The target is a YwqK family antitoxin from Flavobacteriaceae, or possibly one domain of it.

Target sequence: MNYLKHIVLLVIILTSFELSSQDTLNMKEIYIDNDLVYKMDGQRFTGLAQRKRKNGYLTYEENYKDGVILSSNLYFNTKEKKISDKTIYNRYKLWVIEKEIRFRLSKDTLEIISYDESGKKVLLEQFENNKLTYSCEYDGRRRHGKEFCYDNNGNELIFEYINGKKVKE

Starting minibinder: MSRSPSAARRAARAVLERIIARRREESDGDGRVDEEDIDLAELLLERRARGSLSPEQIERLIQEVREEFDRVER

Structure prediction before any mutation:
Amino acid sequence: MNYLKHIVLLVIILTSFELSSQDTLNMKEIYIDNDLVYKMDGQRFTGLAQRKRKNGYLTYEENYKDGVILSSNLYFNTKEKKISDKTIYNRYKLWVIEKEIRFRLSKDTLEIISYDESGKKVLLEQFENNKLTYSCEYDGRRRHGKEFCYDNNGNELIFEYINGKKVKE
Amino acid sequence: MSRSPSAARRAARAVLERIIARRREESDGDGRVDEEDIDLAELLLERRARGSLSPEQIERLIQEVREEFDRVER
Repeated sequence: MNYLKHIVLLVIILTSFELSSQDTLNMKEIYIDNDLVYKMDGQRFTGLAQRKRKNGYLTYEENYKDGVILSSNLYFNTKEKKISDKTIYNRYKLWVIEKEIRFRLSKDTLEIISYDESGKKVLLEQFENNKLTYSCEYDGRRRHGKEFCYDNNGNELIFEYINGKKVKE
Repeated sequence: MSRSPSAARRAARAVLERIIARRREESDGDGRVDEEDIDLAELLLERRARGSLSPEQIERLIQEVREEFDRVER
């Protein structure tokens, strides 16, 4: 029993130390080789890679696990850390974007763009005051599927596209 | 862009337009992009193109962003 308690405590301490030791590096301190990201010592990077302006404001940050990019944040040029864009990457295809989220300086969502597993745009959504006000389905660069918006009276309008051509609603 | 210069130009324009739109919203009074914004745009273009483009194609796109900013800066 005493040995087990000491072993368990040691494991908890070791795992806690490793979890709390996540690196935060400047982007100049990492490099990309074959789409995997490494520290200068050649180890695959886990942690945050940051870029700052000369005035010290955080402008851009990437999140990595085992050399694989998971997400990134782009920040407004303000003293407060206000996200302007968040990118979420595909977990299985390196550097392929799954979703982009754009924010206003007021912190509410402006726009969301969604991508399929091949990296093709499939959905655009736009918001005003946290309310969906526009959406459109895509097949890459061409509208393909349903488009939604409001008329001047606040009534929902739905249109449909096939390969960029509007058809019947 | 493994395919065409027009795809490269569209990507560069999209990155530049996003940077300009952000500067307009930030109400810093002057609204102009600076050299640090250009460096950021180059990074964003490289990241956006990665996963679909070769290293040579990414390098070409970065050069186009720099040239576009040089034209805007006058």

All structures and outcomes below were computed, and none was measured.

The first variant, E25W/R47L, replaced binder Glu25, which lay against target Phe76, Arg104 and Leu105, and binder Arg47, which touched target Trp95 and formed a salt bridge with Glu62. It ranked far worse than the starting design, its parent. No reliable binding mode emerged, and either substitution could have been responsible.

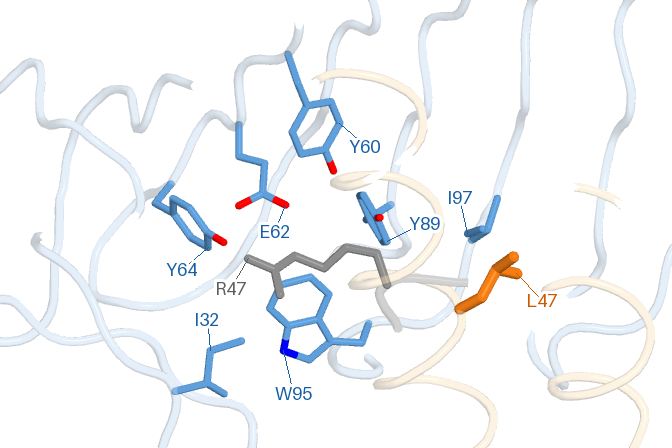
R47L overlaid on the parent's pose, with the old side chain gray, the new one orange, and target residues including Glu62 and Trp95 blue. These views use one predicted model apiece and draw its polar contacts as dashes; the text goes by what most predictions agree on, which may be fewer bonds.

R18A/R48F changed two binder arginines. Arg18 had paired with target Asp85 and hydrogen-bonded to the Ser84 backbone, while Arg48 had paired with target Glu100. Computed binding went down. Ala18 made no lasting contact, and Phe48 only grazed target Ile97 and Glu100. Binder Arg22 took over the Asp85 pairing, apparently without making up for the losses.

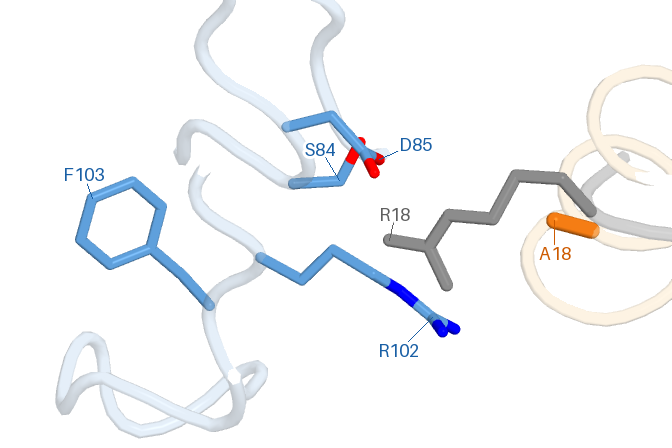
R18A beside target Ser84, Asp85 and Arg102.

L43V/R47V shortened Leu43, which rested on target Met27 and Tyr60, and Arg47, the partner of target Glu62. Predicted affinity was much lower. The binder shifted, leaving Val43 against target Met27, Lys28 and Arg51, and Val47 against Met27 alone. Valine probably lacked the reach to preserve the original contacts.

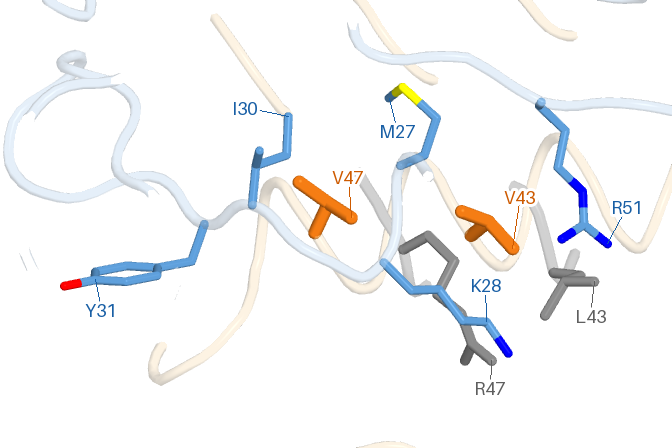
L43V/R47V near target Met27, Lys28 and Arg51, with the parent overlaid on the new pose.

R47L alone tested the helix 2 arginine that touched target Glu62 and Trp95. It was predicted to impair binding severely, and the binder found no dependable placement. This substitution was thus enough for a large drop, probably because leucine offers a greasy surface but no charge to match the glutamate.

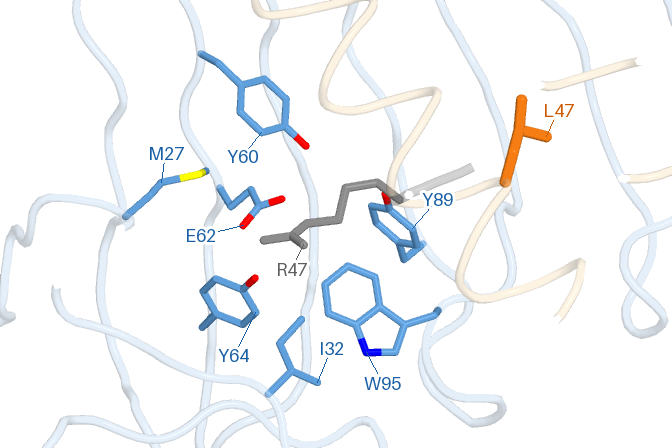
R47L overlaid on the parent's pose near target Glu62, Tyr64 and Trp95.

L45R/R48K altered Leu45, which had no stable target contact, and Arg48, the partner of target Glu100. The variant ranked far worse, with its position on the target uncertain. Lysine retains a positive charge, so one possibility is that arginine at 45 disturbed the binder's own packing, though the contacts could not show this.

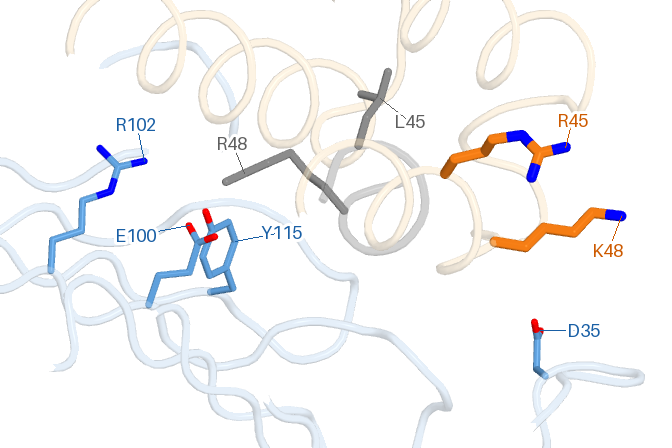
L45R/R48K overlaid on the parent's pose near target Asp35, Glu100 and Arg102.

R50M replaced an arginine that lay on target Ile32 and Trp95 and paired with Asp35. Predicted affinity was essentially unchanged. Met50 kept both nonpolar contacts without the salt bridge, suggesting that chain length mattered more here than charge.

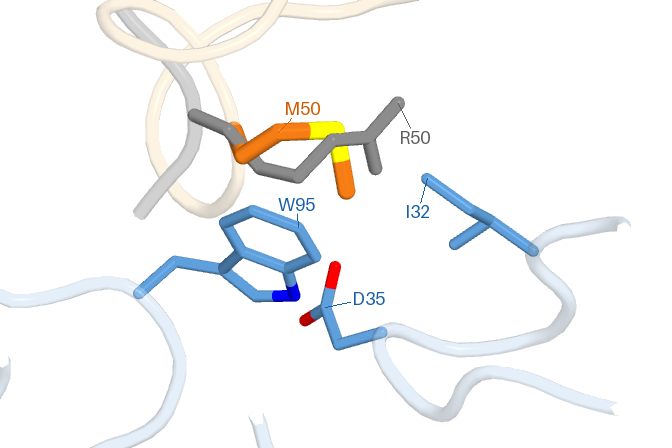
R50M with target Ile32, Asp35 and Trp95.

D37S/L40A trimmed Asp37, which paired with target Arg53, and Leu40, which sat against target Tyr60 and Leu74. The variant ranked about level with the parent. Ser37 hydrogen-bonded to Arg53, Ala40 touched target Thr59, and the binder moved so that its Ile19 met Leu74. That rearrangement may have compensated for the smaller side chains.

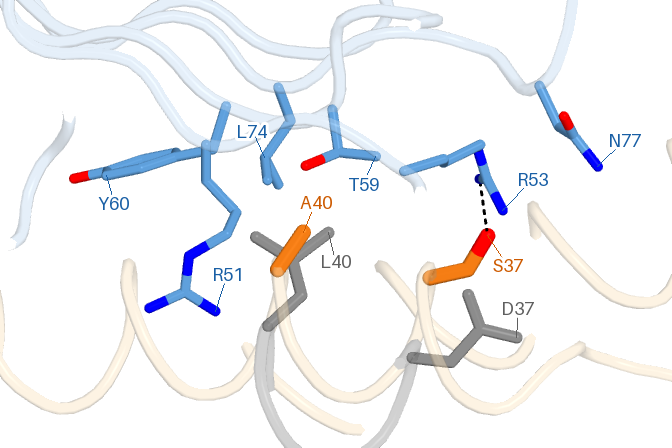
D37S/L40A among target Arg53, Thr59, Tyr60 and Leu74.

L61A shortened a helix 3 leucine with no persistent target contact. Computed binding went up, and this variant became the parent. Ala61 also stayed clear of the target, and binder Arg10 and Arg50 even lost some packing. The contacts did not explain the gain, which may have come from how the binder's helices fit together.

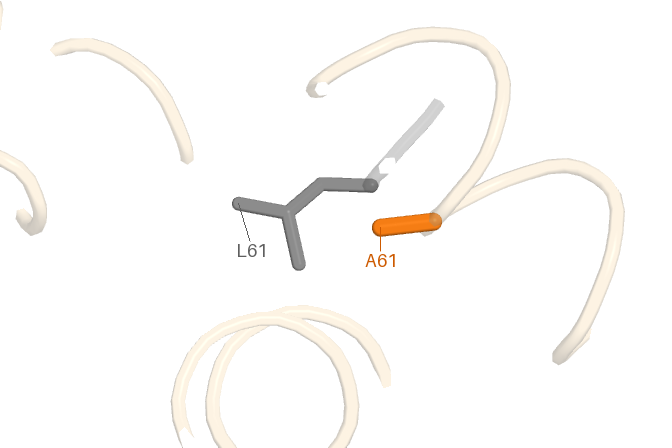
L61A with the parent overlaid on the new pose and no target residue near enough to draw.

On the L61A background, E26Y replaced a helix 1 glutamate that touched target Phe76 and hydrogen-bonded to both the backbone and side chain of Asn77. Predicted affinity was lower. Tyr26 lay against target Thr78 and Leu105 instead, and neighboring binder Glu25 lost its hydrogen bond to Leu105. The ring's packing seemed a poor trade for these polar contacts.

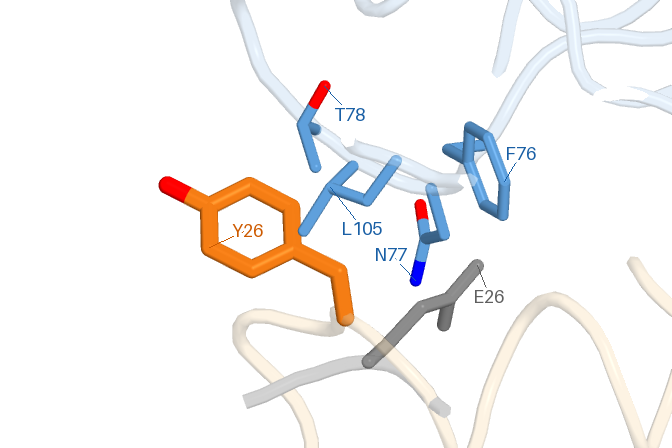
E26Y near target Phe76, Asn77, Thr78 and Leu105.

E25Y/D37Q changed Glu25, which hydrogen-bonded to the backbone of target Leu105, and Asp37, which paired with target Arg53. The combination was predicted to impair binding. Tyr25 still touched target Phe76 and Leu105 but lacked the hydrogen bond, and Gln37 scarcely reached Arg53. Since Asp37 had been replaced before without an overall penalty, position 25 was the likelier cause, though it was not isolated.

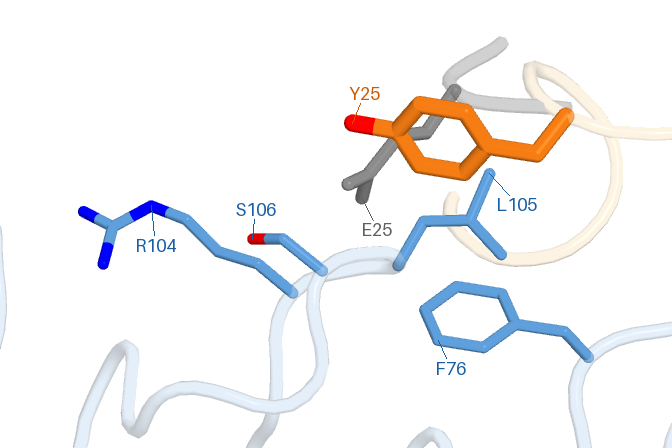
E25Y beside target Phe76, Arg104 and Leu105.

R22Q/R47M replaced Arg22, which lay across target Leu74, Phe76 and Ser84, and Arg47, which touched target Ile32, Glu62 and Trp95. Computed binding fell sharply. Gln22 preserved the packing and the hydrogen bonds to target Tyr75 and Ser84, whereas Met47 touched only Met27 and Ile32. As with R47L, the loss of arginine at 47 was the probable cause.

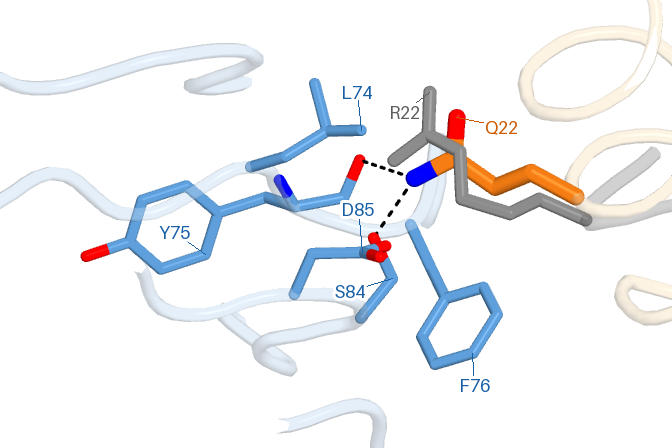
R22Q with target Leu74, Tyr75, Phe76 and Ser84.

E36D shortened a glutamate that paired with target Arg53 and hydrogen-bonded to the Lys54 backbone. The ranking hardly moved. Asp36 gave up Lys54 but formed salt bridges with both Arg51 and Arg53, so this basic patch appeared to accept either acid.

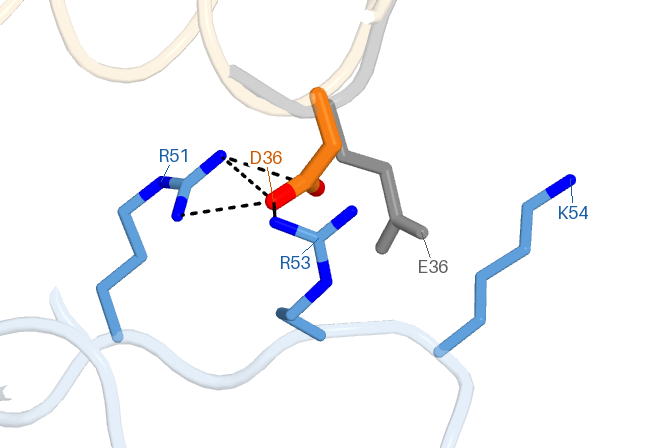
E36D facing target Arg51, Arg53 and Lys54.

R18K/E26Y exchanged Arg18, which engaged target Ser84, Asp85 and Arg102, and Glu26, which hydrogen-bonded to target Asn77. It ranked worse than the parent. Lys18 paired with target Asp85 and Glu100 but lost the Ser84 hydrogen bond, and Tyr26 touched only Leu105. E26Y had already ranked worse alone, so the lysine was not necessarily harmful.

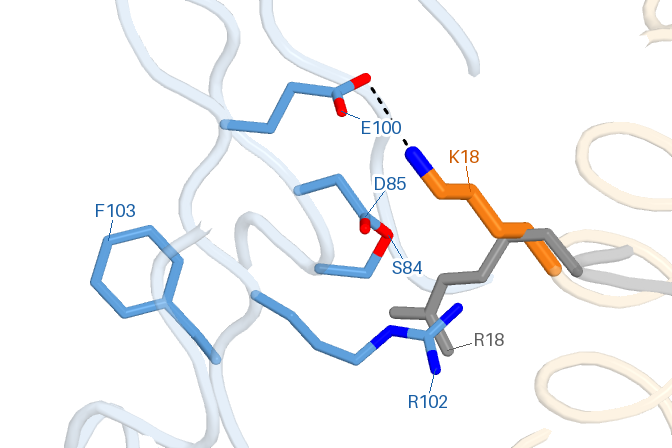
R18K near target Ser84, Asp85, Glu100 and Arg102.

R48K/V65L changed Arg48, the partner of target Glu100, and Val65, a helix 3 residue with no regular target contact. Predicted affinity was higher, and the variant became the parent. Lys48 kept the salt bridge, added a hydrogen bond to target Thr87 and leaned on Ile97, while Leu65 remained off the interface. A better lysine fit or better internal packing could account for the gain. The result also cast suspicion on Arg45 in the earlier L45R/R48K variant, although the parents differed.

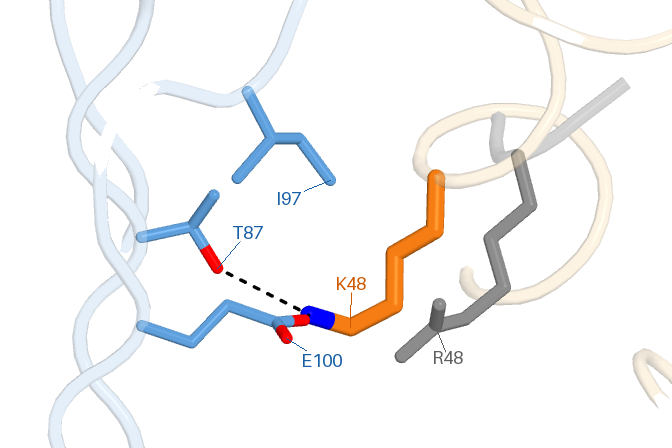
R48K with target Thr87, Ile97 and Glu100.

D39E lengthened an aspartate that only brushed target Arg51 in this parent. Computed binding stayed about the same. Glu39 formed a salt bridge with Arg51, but such pairs may gain little over interacting with water, and the substitution was not kept.

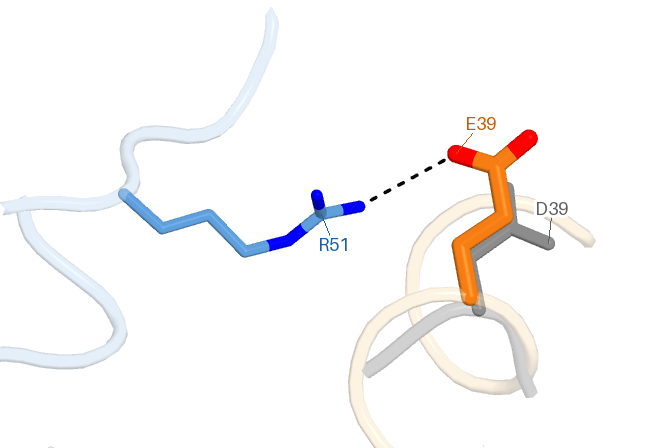
D39E beside target Arg51.

The best design carried R48K/L61A/V65L and ranked far better than the start, with a confidently predicted interface.

Final sequence: MSRSPSAARRAARAVLERIIARRREESDGDGRVDEEDIDLAELLLERKARGSLSPEQIERAIQELREEFDRVER

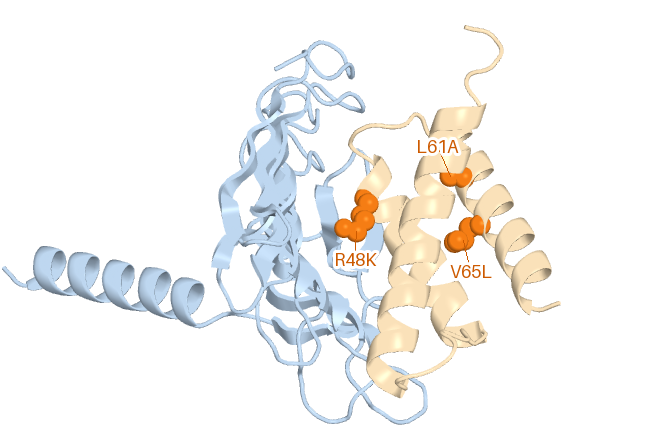
The final complex, with the target pale blue, the binder pale orange and the side chains changed from the start as orange spheres.

The predictions favor, above all, arginine at binder position 47, against target Glu62 and Trp95. They also favor positive residues at 18 and 48, facing target Asp85 and Glu100, and glutamates at 25 and 26 to hydrogen-bond with the target's Leu105 and Asn77 loops. Binder Leu40, Leu43 and Leu44 covered the nonpolar patch of target Met27, Tyr60 and Leu74, although Leu40 was replaceable in one shifted pose. Binder Arg22 lay across target Leu74 and Phe76, contacts that glutamine could also make.

There appeared to be more freedom at binder positions 36 and 39, where either acid served near target Arg51 and Arg53, and at 50, where methionine matched arginine. Away from the interface, the predictions favor Ala61 and are compatible with Leu65. They argue against nonpolar residues at 47 and tyrosine at 26 and, less certainly, against aromatics at 25 and arginine at 45.